# Side-chain requirements of a nanobody against a Sphingobium receiver domain

A protein surface that mixes hydrophobic side chains, exposed backbone and charges of both signs poses a chemical problem: a binder must cover the nonpolar parts while compensating each polar group for the water it loses. Such a site was examined on a response regulator receiver domain-containing protein from an unclassified Sphingobium.

Target sequence: MSLVQTAPVAHILIVEDECLIRMLAADIAAEQGYAVLEAGNSDEALNLLDQHPGIDLIFTDIDMPGRCDGLALAKRVRHLWPSMHIVITSGKVRPSEEDLPAGSLFLPKPYRPEELAGAFTHALQ

Starting nanobody sequence: QVQLQESGGGLVQAGGSLRLSCAASGRTLTTATAGWFRQAPGKEREFVATINLVLGSTYYTDSVKGRFTISRDNAKNTVYLQMNSLKPDDTAVYYCAATRTVAGELTDPEFFSYWGQGTQVTVSS

Computed backbone of the complex, before any changes:
Amino acid sequence: MSLVQTAPVAHILIVEDECLIRMLAADIAAEQGYAVLEAGNSDEALNLLDQHPGIDLIFTDIDMPGRCDGLALAKRVRHLWPSMHIVITSGKVRPSEEDLPAGSLFLPKPYRPEELAGAFTHALQ
Amino acid sequence: QVQLQESGGGLVQAGGSLRLSCAASGRTLTTATAGWFRQAPGKEREFVATINLVLGSTYYTDSVKGRFTISRDNAKNTVYLQMNSLKPDDTAVYYCAATRTVAGELTDPEFFSYWGQGTQVTVSS
């Protein structure tokens, strides 16, 4: 039994300051059929979220340098966009579950392509 | 916020079977790893089985391998533990647990933030 797919393509914002890591994550998301936006820092991410109300999921690295790290970004996103799906990744810091925004998933680095792909599908269900 | 409720415990003779259920409510689609732990009187809570909800992989403590099976039904937001060939040493309170971390083998109870109230399993000789 097949259902006719009428849902629009999901849009994923990838926030990562390391260009190669960002490109690999974007390639994985695009290969799954998602529309992808990329940001290299929190300011770019917030600007894109303001400009693109159709973004369904933010995937953010919290190991970014600067004043507004990715965890602070994720908390602000949960506050400003309560329905946003949030996946958080880190290689250096394991945040406590209490520090993660409500309803977010945590994907430790290093992650395999299938883990990232699965996290997107799981978060968007 | 995730809430977990176990069911299916009871009294069974050695060699028998029970199926435990863990129903999750709230934002259950954001949980990434679920598992079962057990605590016998006078002992610490110990790992029994976990399932990576993103990839479907499963992990078991040695004493239950081949006898217990963890599985999931995402449509019902439910995780199951099928317990076969039960032994008196399996007598314990069984707890369902979950975390928002996507992980492979995750056996330390300290990594799980959501816990059920427990269900008693008693295996008589």

All structures and binding outcomes were computed, not measured. Residues were numbered sequentially along each chain, without an antibody numbering scheme. Each mutant was built on the best design so far, called the template, and compared with it.

In the starting model, the binder's CDR3 loop lay along the target strand containing Phe106, CDR2 rested on the helix bearing Glu114 and His122, and CDR1 reached Gly103 and the target's C-terminal end.

## The flanking loops and the target strand

The mutant combining leucine 29 to phenylalanine with phenylalanine 111 to tryptophan was predicted to fall far short of the template. Binder Leu29 had rested against target Gln125, and binder Phe111 against target Arg94. Both replacements added bulk, but no reliable complex emerged to show whether either caused crowding.

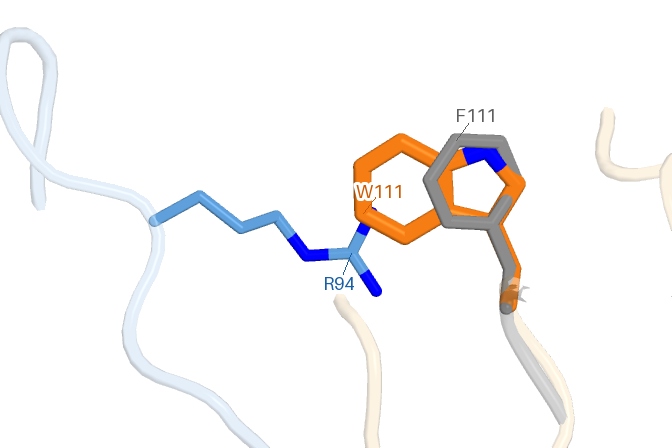
Phenylalanine 111 to tryptophan is overlaid on the template's pose near target Arg94, with the old side chain gray, the new one orange and the target blue. These views use one predicted model apiece and draw its polar contacts as dashes; the text goes by what most predictions agree on, which may be fewer bonds.

Leucine 53 to aspartate, with threonine 99 to tyrosine, was expected to weaken the complex severely. Binder Leu53 had only grazed target His122, whereas binder Thr99 had hydrogen-bonded to target Glu97. The mutant's placement was uncertain, though tyrosine might have held its hydroxyl too far out to keep that bond.

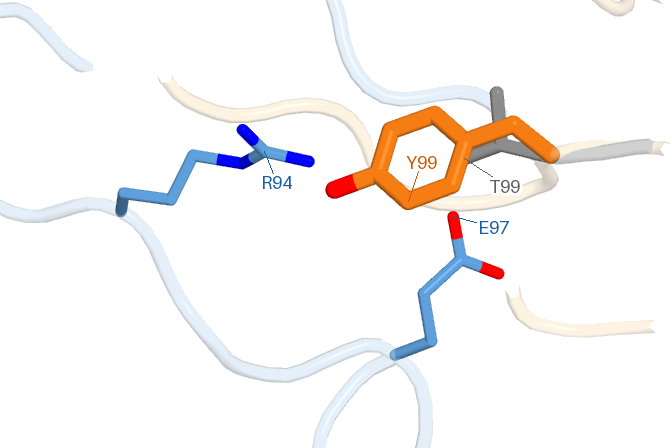
Threonine 99 to tyrosine is overlaid on the template's pose beside target Arg94 and Glu97.

Alanine 32 to arginine and arginine 100 to tyrosine gave a much looser predicted binder. Binder Ala32 had lightly touched target Leu105 and His122. Binder Arg100 had formed a salt bridge with target Glu97 and hydrogen bonds to the target backbone at Glu97, Pro101 and Ser104. Tyrosine lacks the charge and multiple donors of a guanidinium group, which may explain why no convincing binding mode remained.

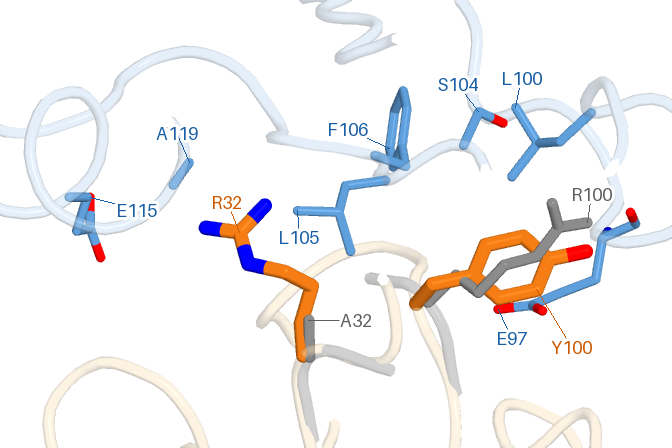
Arginine 100 to tyrosine and alanine 32 to arginine are overlaid on the template's pose near target Glu97, Leu105 and Phe106.

Paired instead with valine 102 to tyrosine, arginine 100 to tyrosine again badly underperformed the template in the model. Both original residues had made backbone hydrogen bonds with target Phe106, and the valine had lain against target Leu107. Two large rings plausibly disturbed this pairing, although the resulting geometry was unresolved.

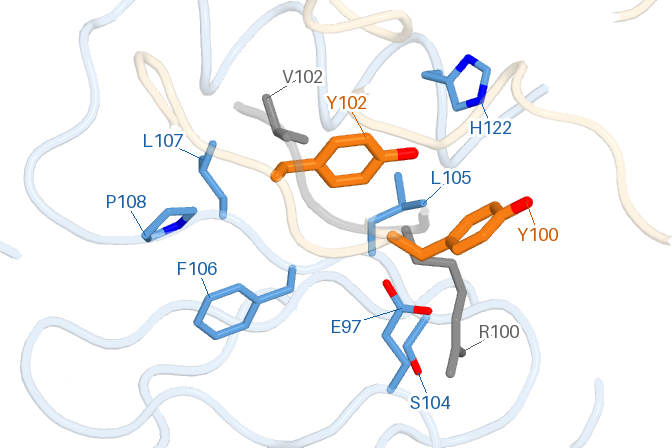
Arginine 100 to tyrosine and valine 102 to tyrosine appear with target Glu97, Phe106 and Leu107.

Valine 102 to isoleucine, with serine 113 to glycine, was expected to strengthen the complex, and this mutant became the template. Binder Ile102 kept the contacts with target Phe106 and Leu107 while also reaching Leu105 and Ala119. Binder Gly113 largely gave up serine's contact with target Glu97. Fuller hydrophobic packing was a plausible cause, but neither mutation was tested alone.

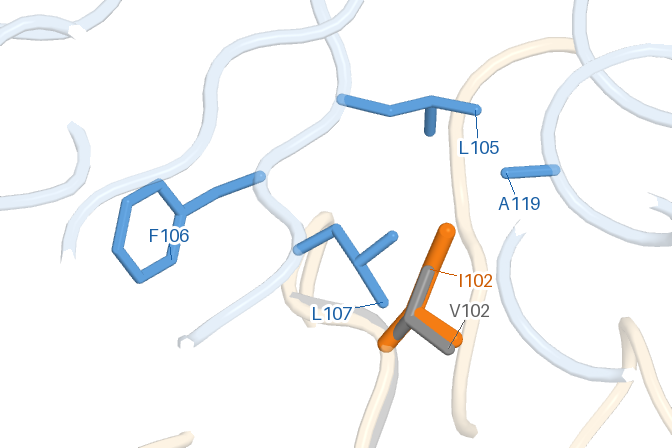
Valine 102 to isoleucine appears among target Leu105, Phe106, Leu107 and Ala119.

## The target helix and its neighbouring strand

Leucine 55 to valine and threonine 101 to tyrosine made predicted binding far looser. Binder Leu55 had leaned on target Glu114 and Glu115, and binder Thr101 on target Phe106 and Pro108. Shortening one side chain or enlarging the other could have spoiled the fit, but no dependable structure distinguished these explanations.

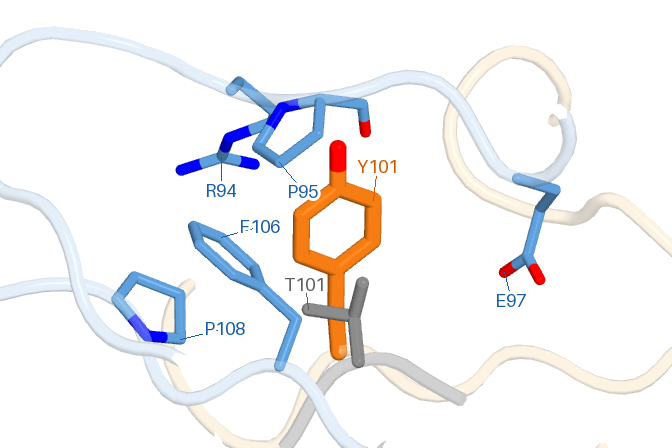
Threonine 101 to tyrosine is overlaid on the template's pose near target Arg94, Phe106 and Pro108.

The mutant with leucine 53 to phenylalanine and isoleucine 102 to arginine was computed to trail the template by a wide margin. It could not be placed reliably. Binder Leu53 had been marginal to the interface, so the likelier problem was a charge introduced among nonpolar target Leu105, Leu107 and Ala119.

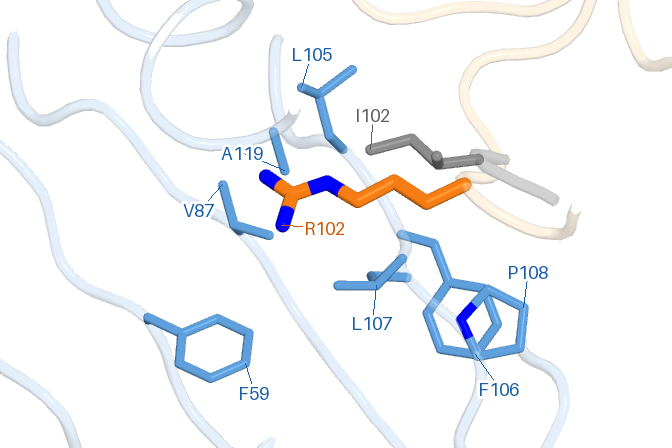
Isoleucine 102 to arginine is overlaid on the template's pose among target Leu105, Leu107 and Ala119.

Alanine 32 to glycine, with leucine 55 to valine, was expected to weaken the complex greatly. Both removed carbon, near target Leu105 and Glu115 respectively, and the binder's orientation became uncertain. A repeated loss with valine cast suspicion on its shorter reach.

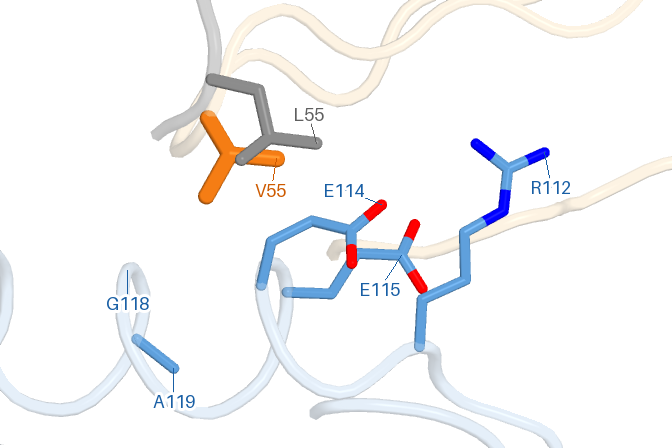
Leucine 55 to valine appears beside target Glu114 and Glu115.

Leucine 29 to valine and leucine 55 to tryptophan produced a far looser binder in the prediction. Binder position 29 had no persistent target contact in either this template or the mutant. Binder Trp55 still touched target Glu115 but lost Glu114, suggesting that the rigid indole followed the helix less well than leucine.

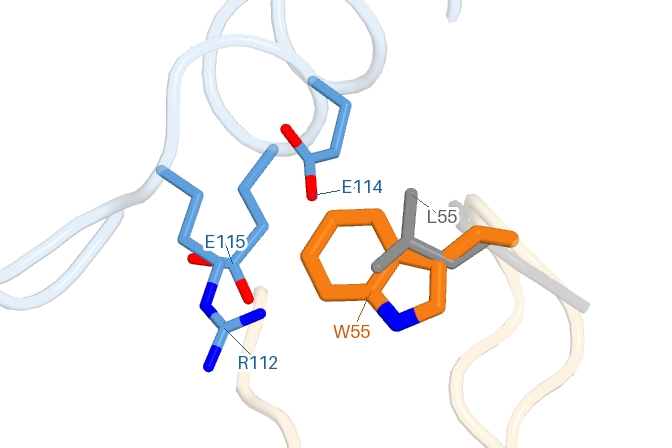
Leucine 55 to tryptophan appears with target Arg112, Glu114 and Glu115.

With alanine 32 to methionine and leucine 55 to asparagine, the binder was predicted to underperform the template heavily. No trustworthy arrangement was found. Methionine may have crowded target Leu105 and His122, or polar asparagine may have lost leucine's packing against the glutamates of the target helix.

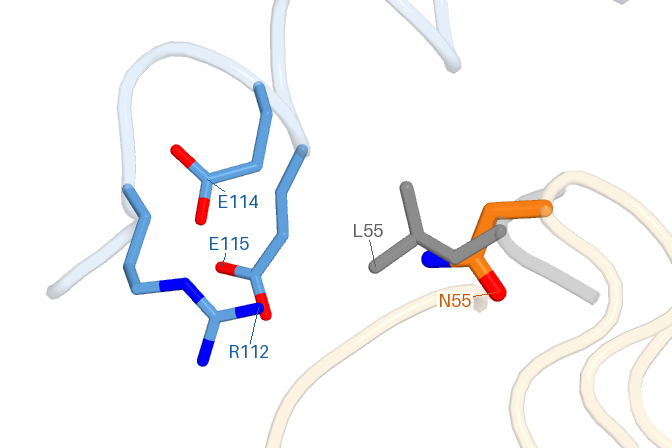
Leucine 55 to asparagine appears near target Arg112, Glu114 and Glu115.

Threonine 30 to leucine, with isoleucine 102 to tryptophan, was expected to destabilize the complex sharply. Binder Thr30 had sat against target Gly103, and binder Ile102 between the target's strand and helix. Either place may have lacked room, although the model was too uncertain to show a clash.

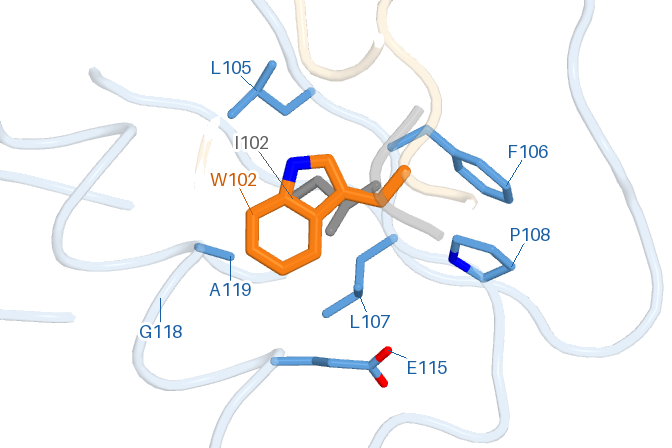
Isoleucine 102 to tryptophan appears among target Leu105, Leu107 and Ala119.

Alanine 32 to tryptophan and arginine 100 to phenylalanine loosened predicted binding drastically, leaving no well-defined complex. Phenylalanine could replace neither arginine's salt bridge to target Glu97 nor its side-chain hydrogen bonds, and tryptophan added considerable volume where alanine had brushed target Leu105.

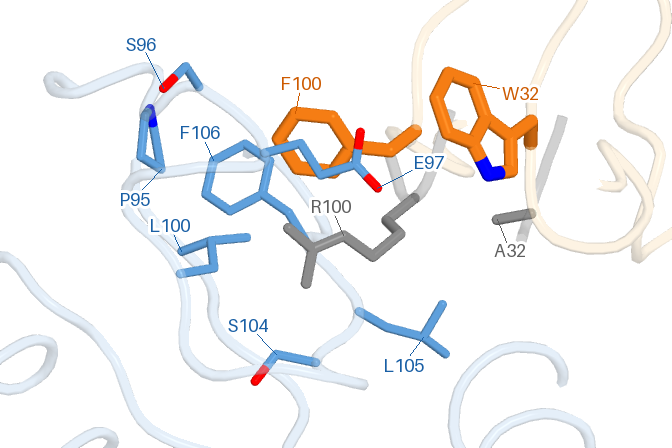
Arginine 100 to phenylalanine and alanine 32 to tryptophan appear with target Glu97, Leu100 and Leu105.

## Around target His122

The mutant carrying leucine 29 to asparagine and threonine 30 to serine was predicted to outbind the template, and replaced it. Binder Asn29 hydrogen-bonded to the backbone of target Ala123, while binder Ser30 stayed against target Gly103. Exposed backbone at a helix end suits an amide partner, and this bond may have outweighed the one lost between binder Arg100 and the backbone of target Ser104.

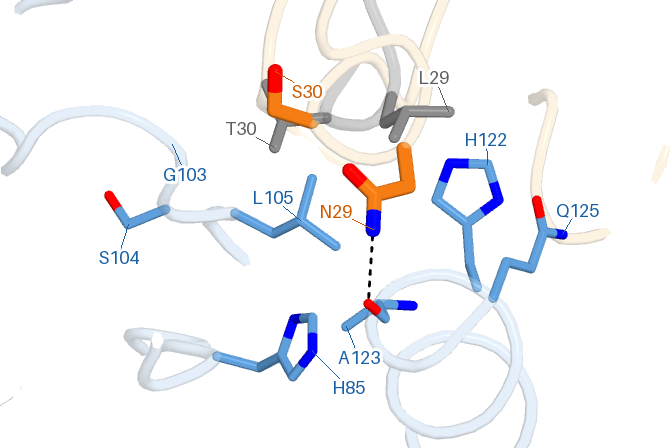
Leucine 29 to asparagine and threonine 30 to serine appear near target Gly103, His122 and Ala123.

Threonine 31 to valine, with glycine 104 to asparagine, was expected to strengthen the complex, and both were carried forward. Binder Val31 preserved a backbone hydrogen bond to target His122, and binder Asn104 only skimmed target Glu115. These contacts did not explain the gain.

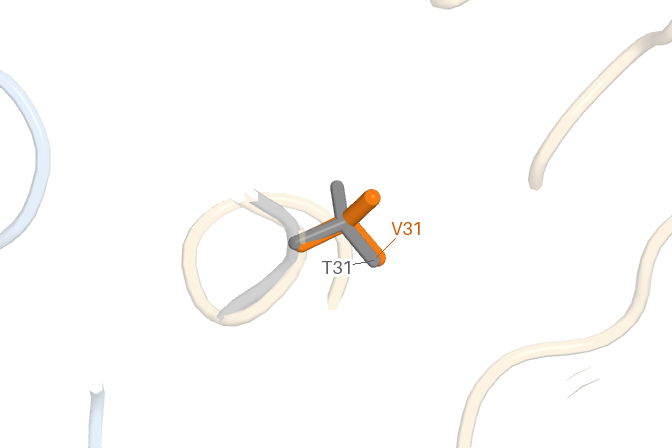
Threonine 31 to valine appears with no target residue close enough to be drawn.

Valine 54 to tryptophan and threonine 99 to glutamine yielded a much looser computed binder, with no settled position on the target. Binder Val54 had fitted against target Gly118 and His122, where an indole may have been too large. Glutamine might also have overreached threonine's hydrogen bond to target Glu97.

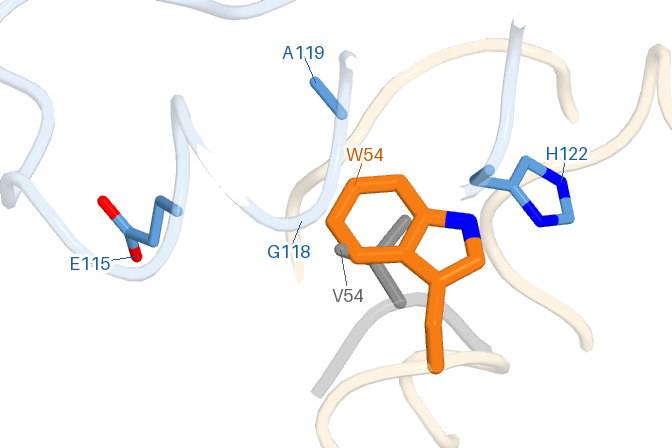
Valine 54 to tryptophan appears beside target Gly118, Ala119 and His122.

## CDR3 from target Arg94 to the strand

The binder with alanine 32 to glycine and phenylalanine 111 to aspartate outbound the template in the prediction and succeeded it. Where phenylalanine had simply rested on target Arg94, binder Asp111 added a salt bridge and a backbone hydrogen bond. Binder Val54 gained contact with target Ala119, while target His122 lost its light contact with binder position 32 and a hydrogen bond to the backbone of binder Asn29. Charge pairing was the most plausible benefit, though it was not isolated. The tolerance of Gly32 here further implicated Val55 in their earlier joint loss.

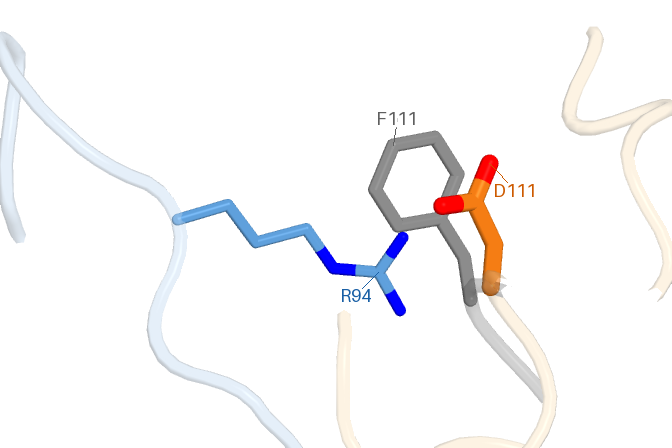
Phenylalanine 111 to aspartate appears beside target Arg94.

Isoleucine 102 to valine, with glycine 113 to serine, was expected to leave the complex about as stable, so the template was retained. Binder Val102 lost contact with target Ala119. Target Glu97 gained hydrogen bonds from binder Ser113 and Tyr114 but lost those from binder Thr99 and the Arg100 backbone. These exchanges may have balanced, and the earlier advantage of Ile102 with Gly113 apparently depended on the surrounding sequence.

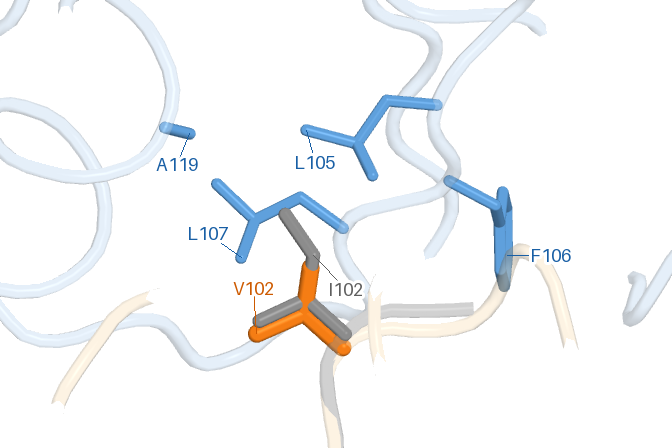
Isoleucine 102 to valine appears among target Leu105, Leu107 and Ala119.

Arginine 100 to valine and isoleucine 102 to phenylalanine made modelled binding far looser. Both positions kept their backbone pairing with target Phe106, and binder Phe102 even reached target His122, although binder Val54 lost target Ala119. Binder Val100, however, lacked the salt bridge to target Glu97 and arginine's side-chain bonds to the target backbone, a loss that added packing seemingly could not offset.

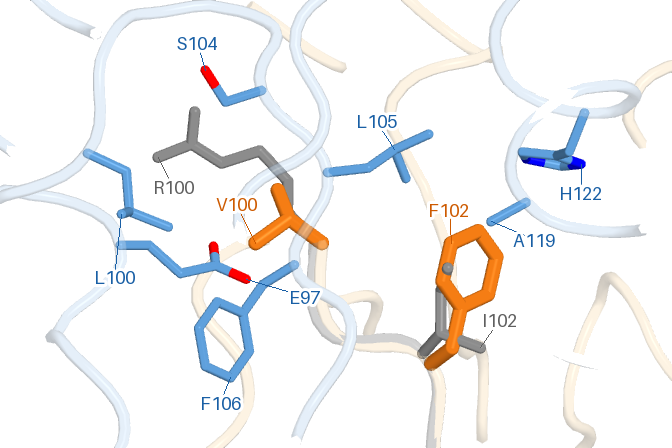
Arginine 100 to valine and isoleucine 102 to phenylalanine appear with target Glu97, Phe106 and His122.

## The whole interface

The best design carried Asn29, Ser30, Val31, Gly32, Ile102, Asn104, Asp111 and Gly113, and was predicted to bind far better than the starting nanobody, with a confidently modelled interface.

Final sequence: QVQLQESGGGLVQAGGSLRLSCAASGRTNSVGTAGWFRQAPGKEREFVATINLVLGSTYYTDSVKGRFTISRDNAKNTVYLQMNSLKPDDTAVYYCAATRTIANELTDPEDFGYWGQGTQVTVSS

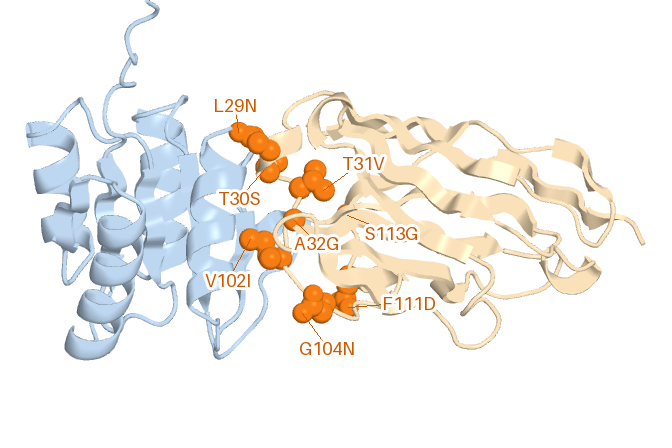
The final complex is shown with the target pale blue, the binder pale orange and the side chains that differ from the start as orange spheres.

The predictions favored a CDR3 paired with the backbone of target Phe106 and flanked by complementary charges: binder Arg100 for target Glu97, and binder Asp111 for target Arg94. They also favored isoleucine or valine at binder position 102, facing target Leu105 and Leu107, and the retention of small, polar Thr99 and Thr101. Along the target helix, the preferred binder kept aliphatic Val54 and Leu55 and offered an amide at position 29.

Because mutations came in pairs, individual preferences remained inferences. With that limit, the predictions argued against replacing binder Arg100 or Leu55, placing an aromatic ring or a positive charge at position 102, and adding bulk at positions 32, 54, 99 or 101.